Reshaping a nanobody against a Dietzia STAS domain

The target was a STAS domain-containing protein from Dietzia, or possibly one domain of it. The site centred on a helical stretch carrying Arg36, Asp39, His40 and Arg43, with loop residues Asp45, His81 and Val112 around it. All structures and outcomes here were computed, and none was measured.

Target sequence: MKHSLHVLIRVGSHPGPVRVEAEGCLTAASATDLIRIIDHGARLDGCSRVWVDLFSLDHMDLSGVAALKDHARRHQAVAPHLPRLEIFAPTMPRPCDAAVCVHPFAGTDFSVAAVTR

Starting nanobody: QVQLQESGGGLVQPGGSLRLSCAASGSISPEFTMGWYRQAPGKQREPVAISLDEDLFLYAEPVKGRFTISRDNAQNKVYLQMNSLKPEDTAVYYCWLAGLFEPDSSWGQGTQVTVSS

Here is the predicted structure of the unmutated complex.
Amino acid sequence: MKHSLHVLIRVGSHPGPVRVEAEGCLTAASATDLIRIIDHGARLDGCSRVWVDLFSLDHMDLSGVAALKDHARRHQAVAPHLPRLEIFAPTMPRPCDAAVCVHPFAGTDFSVAAVTR
Amino acid sequence: QVQLQESGGGLVQPGGSLRLSCAASGSISPEFTMGWYRQAPGKQREPVAISLDEDLFLYAEPVKGRFTISRDNAQNKVYLQMNSLKPEDTAVYYCWLAGLFEPDSSWGQGTQVTVSS
């Protein structure tokens, strides 16, 4: 099954929050890539916390959301000295399957942007 | 303790190209991210391109499509190929490395890139 995830990292004030915005499809497979991006986003210079914004996703399945939430819990337990991860997701996720993914992307694309606040 | 050494900066005309190199040595964490920041006079240091591993790369929006990060895991090196350079790319470019669960990150001394007629 082919699903694409596009992630934008927004860096505002220094120090300040790093916002990780995801669009496309969140599955168990693409969640692995998103988790790597979140963990590295927490390491960006001046990061005080990480806000993971899932409101622009086209689809998300329960396994992808669960993987992300489980990771956030383990991250706080294992590395309490690192910035806290906060996940913002819609209440009623739309499942990912081939019938609802009409524009598959190859692989995962990433962007880093600075936003002055 | 990690030491980072940059090279490849210089003076180039608009539209030109440069290739930056960074070599990491010392006690390198098994899991780390590595990449490039830049700081123009009077501005905050900002991320440019980040390599999570050989297949996941993050780019700042102003450089996407023009800059390419790559990584040589055998030699613990990261490279930044900078094409279509513009005067606004003028900055000191810093190599950066952060272990995924380490409290601190490491910075190179910086290499000057000047894009001017």

Numbering runs sequentially along each chain, without an antibody scheme. Every replacement was made in the nanobody, on the best design so far.

Trial 1 combined p.Leu52Tyr, p.Phe101Met and p.Asp104Glu, and predicted binding was far weaker. The binder's Leu52 had rested against the target's Arg36, Ile37 and His40, while the backbones of Phe101 and Asp104 hydrogen-bonded to the target's His81 and Arg43. The variant had no reliable pose, leaving the cause open.

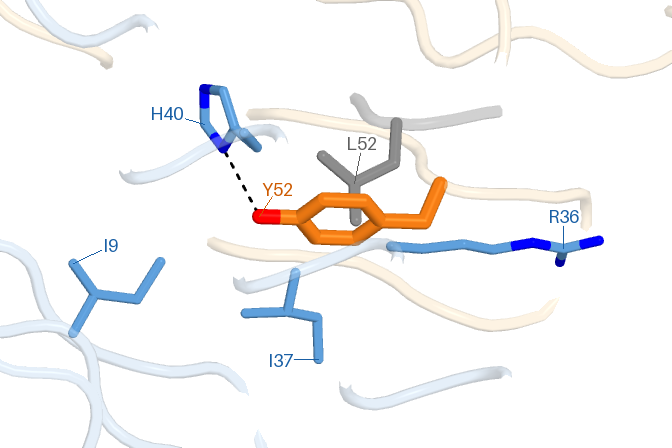
The p.Leu52Tyr replacement beside target Ile9, Arg36, Ile37 and His40, with the old side chain gray, the new one orange and target residues blue. Dashes in these pictures mark polar contacts in a single prediction; the text counts only contacts that most of the models share.

Trial 2, p.Ala98Ser, weakened predicted binding. This CDR3 alanine had sat against the target's Arg43, which serine hardly reached. The pose shifted, and the binder's Pro47 and Leu58 lost touch with target Val112. A small nonpolar group may suit the spot better than a hydroxyl.

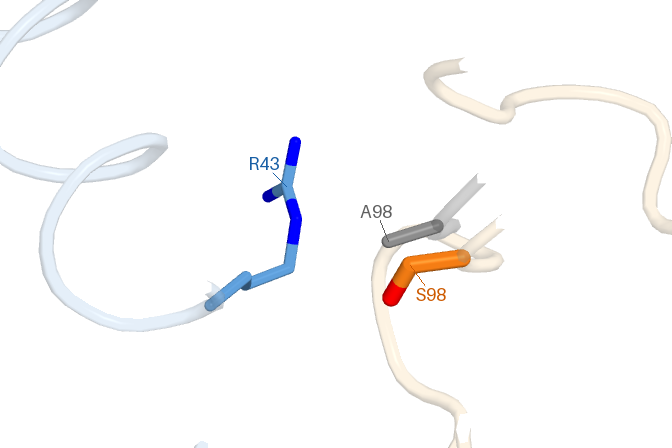
The p.Ala98Ser replacement beside target Arg43.

In trial 3, p.Leu56Val left predicted binding about the same. In CDR2, leucine had leaned on the target's Arg36 and Phe110, whereas the shorter valine met Val112 in a shifted pose. One hydrophobic contact seemingly substituted for another, and the starting design was retained.

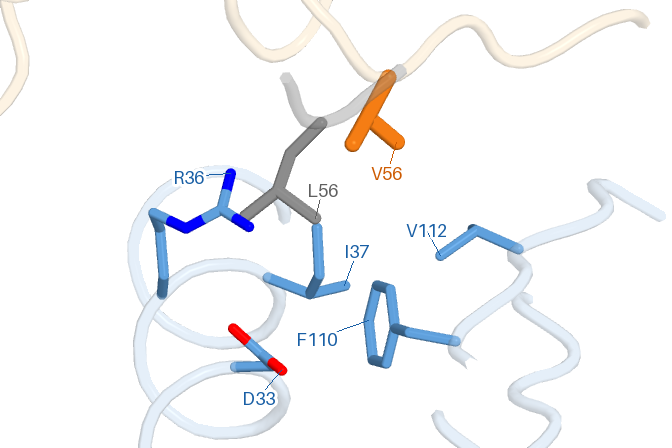
The p.Leu56Val replacement with target Arg36, Phe110 and Val112.

Trial 4 introduced p.Leu100Tyr, giving much weaker predicted binding. The CDR3 leucine had lain against the target's Asp39 and His40. With tyrosine the binder could not be placed confidently, perhaps because a rigid ring fitted that helix surface poorly.

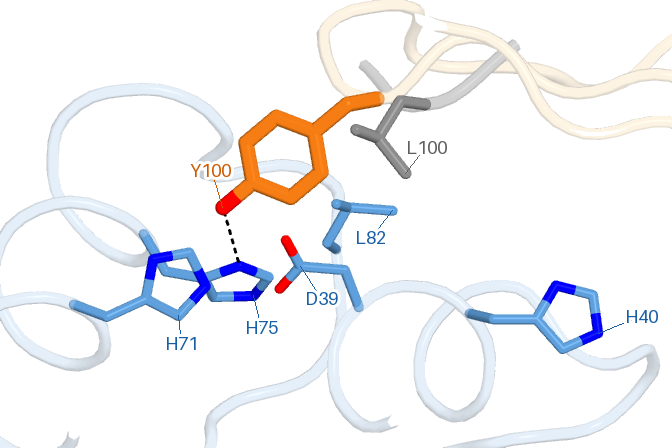
The p.Leu100Tyr replacement near target Asp39, His40 and His75.

Trial 5 took p.Leu52Tyr alone, and predicted binding was again far weaker. No dependable pose emerged. This replacement was therefore enough to disrupt the modelled complex, possibly because its hydroxyl was hard to accommodate near the target's nonpolar Ile37.

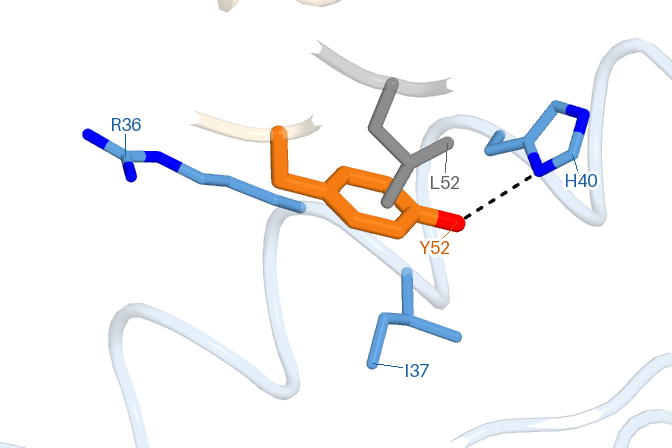
The p.Leu52Tyr replacement with target Arg36, Ile37 and His40.

With p.Asp104Pro in trial 6, predicted binding became much weaker, and the pose was uncertain. The aspartate's backbone had hydrogen-bonded to the target's Arg43. Proline restricts backbone angles, so it may have bent CDR3 away from that arrangement.

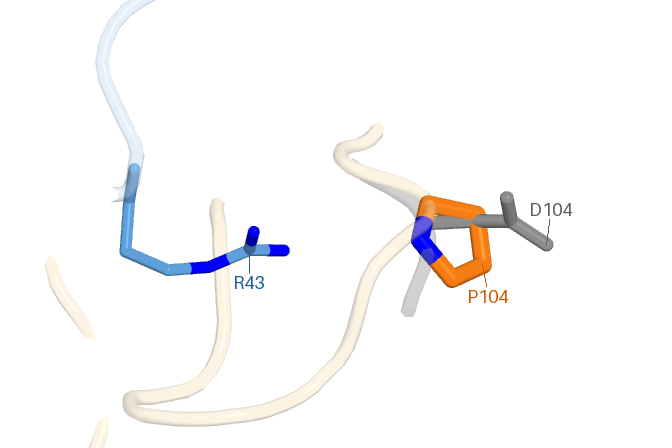
The p.Asp104Pro variant laid onto the earlier pose, beside target Arg43.

Trial 7 grouped p.Leu56Ala, p.Tyr59Phe and p.Ser105Phe, and predicted binding weakened sharply. On the target, the leucine had touched Arg36 and Phe110, the tyrosine had paired backbones with Val112, and the serine had grazed Arg43. Without a trustworthy pose, their effects could not be separated.

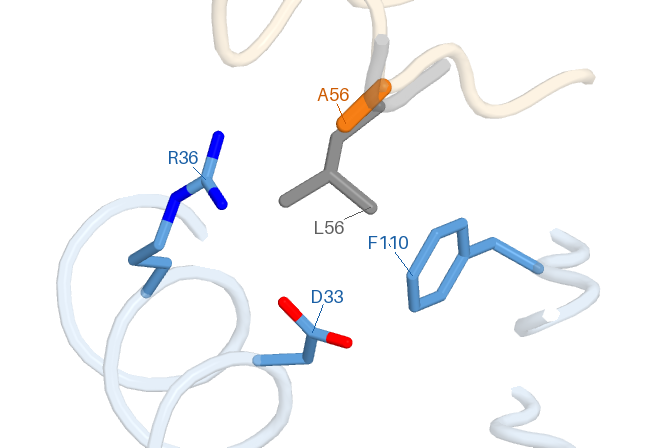
The p.Leu56Ala replacement laid onto the earlier pose, near target Arg36 and Phe110.

Trial 8 brought together p.Glu31Ile, p.Asp53Glu and p.Leu56Val, and predicted binding was stronger. In CDR2, Glu53 kept the aspartate's salt bridge to the target's Arg36 and added packing and a hydrogen bond with His40, plausibly through its extra reach. Val56 met target Ile37 and Val112, while Ile31 in CDR1 only brushed His40. The binder's Tyr59 also switched its backbone pairing from target Val112 to Ala114. Valine alone had been neutral, but no single replacement could be credited. All three were carried forward in the best design so far.

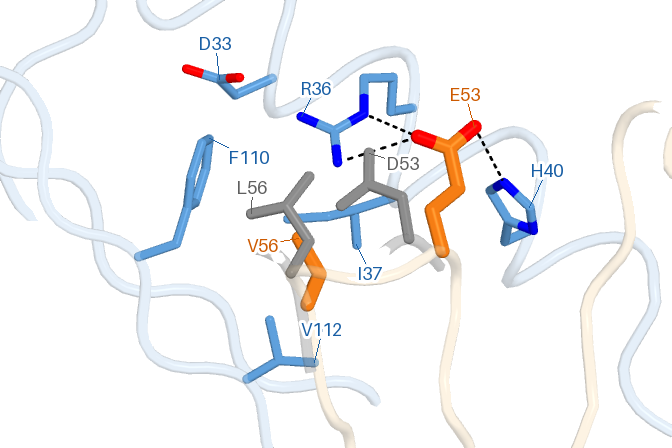
The p.Leu56Val and p.Asp53Glu replacements with target Arg36, Ile37, His40 and Val112.

Trial 9 applied p.Glu53Asn, p.Leu100Ile and p.Ser105Met, and binding was predicted to be far weaker. Asparagine removed the charge that had paired with the target's Arg36, and isoleucine moved the branch point of the side chain facing Asp39 and His40. Either might have mattered, as might methionine, but no clear pose was available to tell.

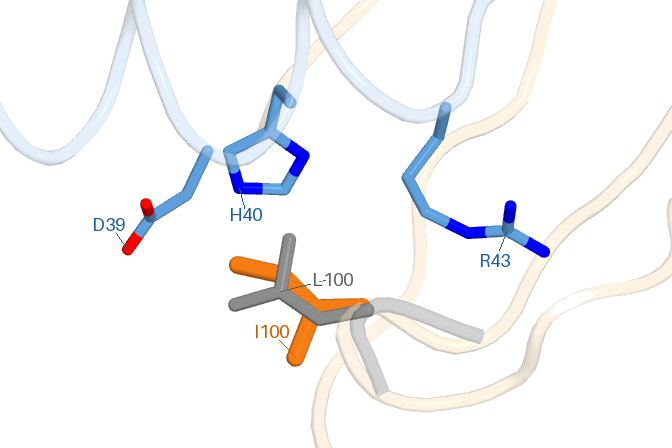
The p.Leu100Ile replacement laid onto the earlier pose, near target Asp39, His40 and Arg43.

In trial 10, p.Thr33Ile made predicted binding much weaker. The CDR1 threonine had hydrogen-bonded to the target's His40; isoleucine, lacking a hydroxyl, merely rested against it. Binder Glu53 lost its own hydrogen bond to that histidine, and binder Arg45 lost a salt bridge to target Asp45. The threonine probably supported a wider polar network.

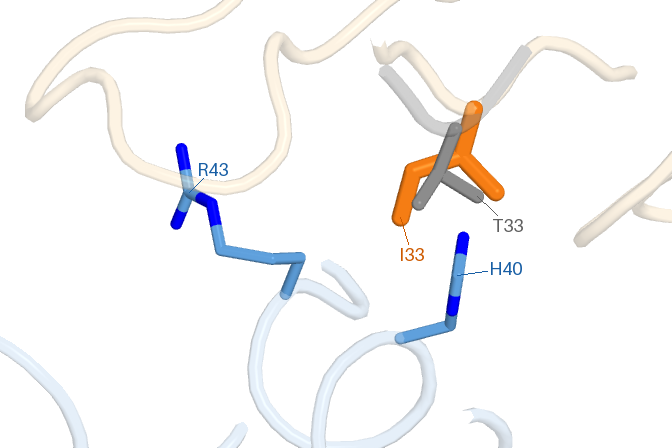
The p.Thr33Ile replacement beside target His40 and Arg43.

Trial 11 joined p.Leu52Phe, p.Leu58Pro and p.Leu100Phe, with far weaker predicted binding and no credible pose. The binder's Leu52 and Leu100 had both touched target His40, and Leu58 had covered the target's Ile9, Val112, Ala113 and Ala114. Proline might have distorted CDR2, though this was not tested separately.

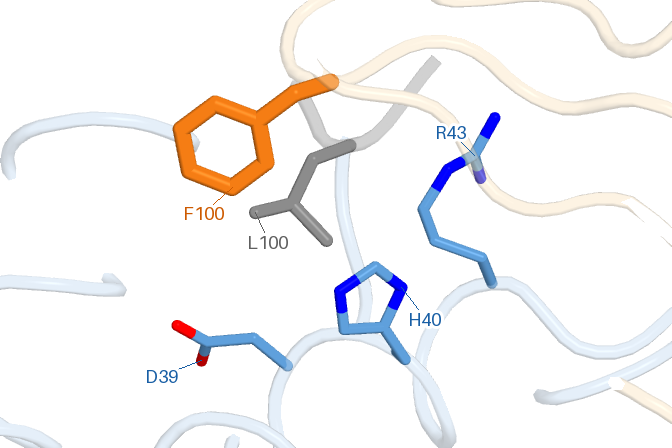
The p.Leu100Phe replacement laid onto the earlier pose, near target Asp39, His40 and Arg43.

After p.Leu100Ala in trial 12, predicted binding was much weaker and the binder's placement unresolved. Alanine presumably could not cover the target's Asp39 and His40 as leucine had. Shrinking this side chain served no better than enlarging it.

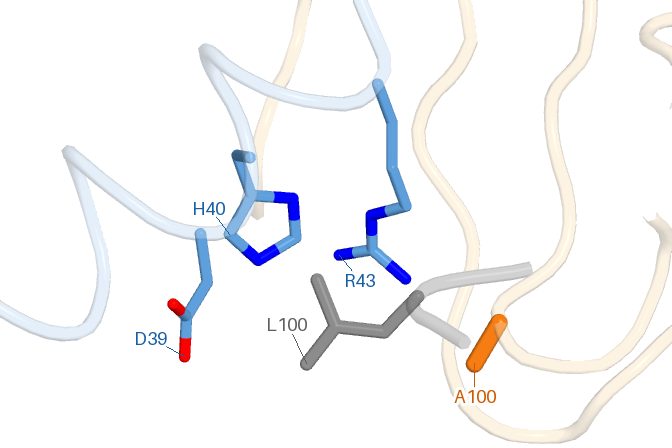
The p.Leu100Ala replacement with target Asp39, His40 and Arg43.

Trial 13 combined p.Leu52Phe, p.Leu100Asp and p.Phe101Asp, and predicted binding was weaker. Phe52 kept leucine's contacts with the target's His40 and also reached Ile9 and Ile37. However, Asp100 left target Asp39 and His40, only skimming Arg43, and Asp101 lost the backbone hydrogen bond to target His81. The CDR3 losses may have outweighed the added packing.

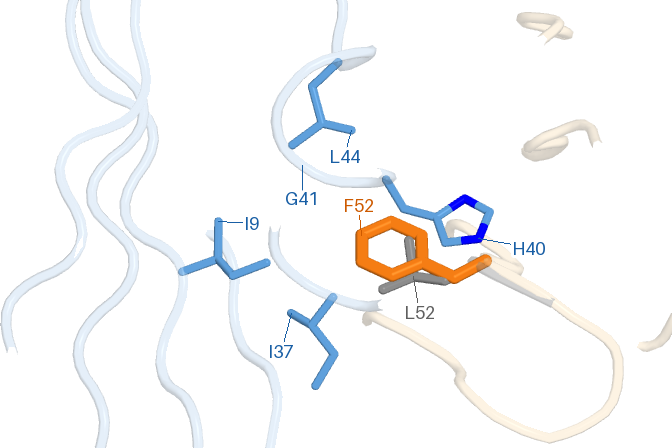
The p.Leu52Phe replacement among target Ile9, Ile37, His40, Gly41 and Leu44.

Trial 14, p.Asp55Val, also gave weaker predicted binding. Neither residue held a steady target contact, so direct interactions did not explain it. The binder's Leu52 and Glu53 each loosened their hold on target His40, suggesting an indirect effect on CDR2. The aspartate had also formed a salt bridge with target Arg36 in the starting design.

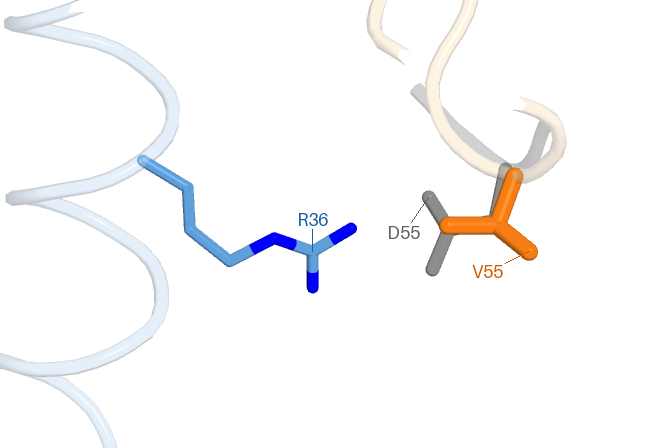
The p.Asp55Val replacement near target Arg36.

Trial 15 made p.Ile31Phe, p.Gly99Arg and p.Leu100Phe, and predicted binding turned far weaker, with no settled pose. The glycine's backbone had hydrogen-bonded to the target's Arg43, where another arginine could bring crowding and repulsion. Both new rings also replaced side chains near target His40, so the cause remained ambiguous.

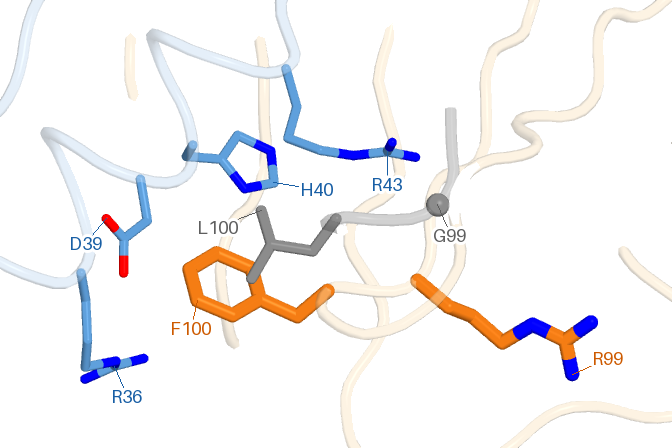
The p.Leu100Phe and p.Gly99Arg replacements near target Asp39, His40 and Arg43.

For trial 16, p.Phe32Leu, p.Phe57Arg and p.Leu58Phe together produced much weaker predicted binding. The original phenylalanines had made only glancing contact with the target's His40 and Val112, whereas the leucine had nestled against Ile9 and its surroundings. Crowding there was possible, but the pose was too uncertain to show it.

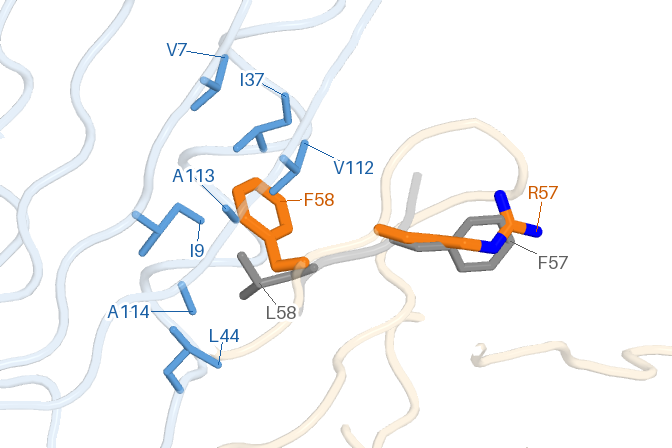
The p.Leu58Phe and p.Phe57Arg replacements laid onto the earlier pose, near target Ile9, Val112 and Ala114.

Trial 17 carried p.Tyr59Arg, p.Trp96Tyr and p.Leu100Phe, and predicted binding was far weaker. The tyrosine had paired backbones with the target's Ala114, and the tryptophan had lain across Arg43 and Leu44. Like the earlier combinations containing Phe100, this one lacked a reliable pose, although that replacement was never isolated.

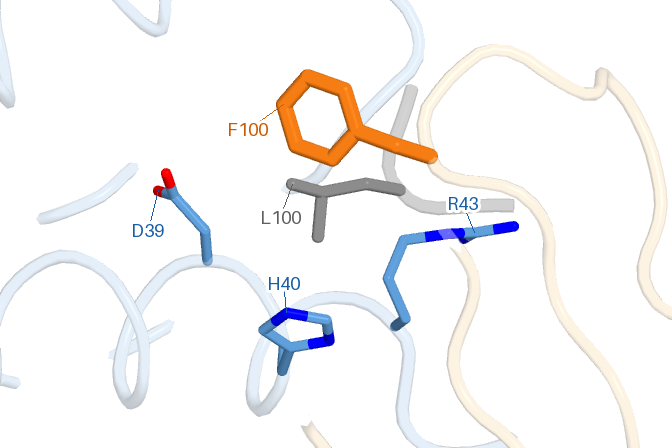
The p.Leu100Phe replacement laid onto the earlier pose, beside target Asp39, His40 and Arg43.

Trial 18 used p.Leu100Thr, which greatly weakened predicted binding and left the pose in doubt. Threonine is shorter and more polar than leucine. Together with the other variants here, this suggested that the surface over target Asp39 and His40 favored leucine's particular length and shape.

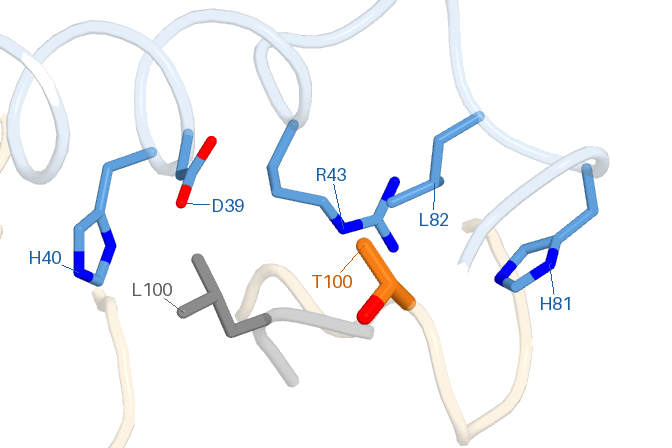
The p.Leu100Thr replacement laid onto the earlier pose, near target Asp39, His40 and His81.

Trial 19 tested p.Leu52Phe alone, and predicted binding grew stronger. Leucine had engaged the target's His40; phenylalanine spread across Ile9, Ile37, His40 and Gly41, apparently filling a largely nonpolar patch. The setbacks in trials 11 and 13 thus probably came from the accompanying replacements. The contrast with tyrosine pointed to the hydroxyl, although tyrosine was tried only in the starting design. Phe52 was kept.

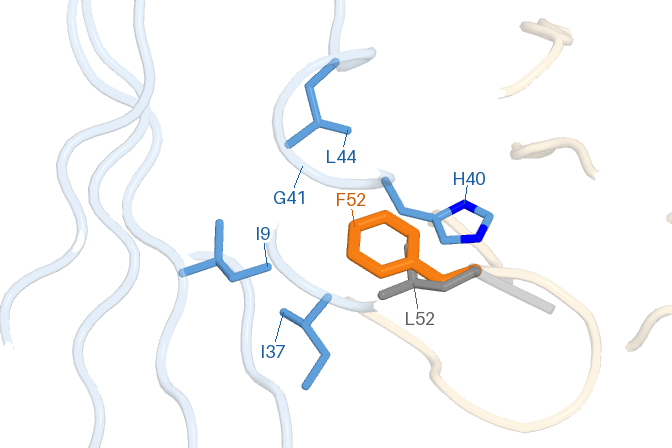
The p.Leu52Phe replacement with target Ile9, Ile37, His40, Gly41 and Leu44.

That design was the best overall, carrying p.Glu31Ile, p.Leu52Phe, p.Asp53Glu and p.Leu56Val. Its predicted binding was far stronger than the start's, and its modelled interface was moderately confident.

Final nanobody: QVQLQESGGGLVQPGGSLRLSCAASGSISPIFTMGWYRQAPGKQREPVAISFEEDVFLYAEPVKGRFTISRDNAQNKVYLQMNSLKPEDTAVYYCWLAGLFEPDSSWGQGTQVTVSS

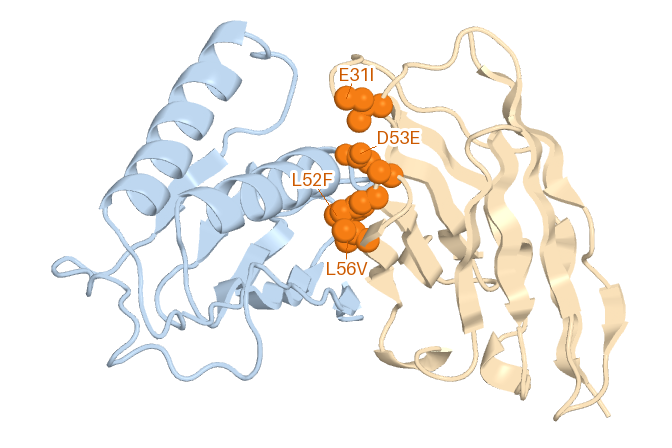
The final complex, with the target pale blue, the binder pale orange and side chains differing from the start as orange spheres.

The predictions favored a binder that surrounded the target's His40 with a hydroxyl from Thr33, a carboxylate from Glu53 and nonpolar surfaces from Phe52 and Leu100. Acidic Glu53 and Asp55 complemented target Arg36, while hydrophobic Phe52 and Leu58 covered target Ile9. In CDR3, Trp96 and a small Ala98 lay against target Arg43, which also hydrogen-bonded to the backbones of Gly99 and Glu102. The backbone of binder Phe101 held target His81, and framework Tyr37 and Trp107 met target Asp45.

The predictions argued against tyrosine at binder position 52, losing the hydroxyl at 33, valine at 55, serine at 98 and proline at 104. Above all, they favored keeping Leu100, since every variant that replaced it had weaker predicted binding.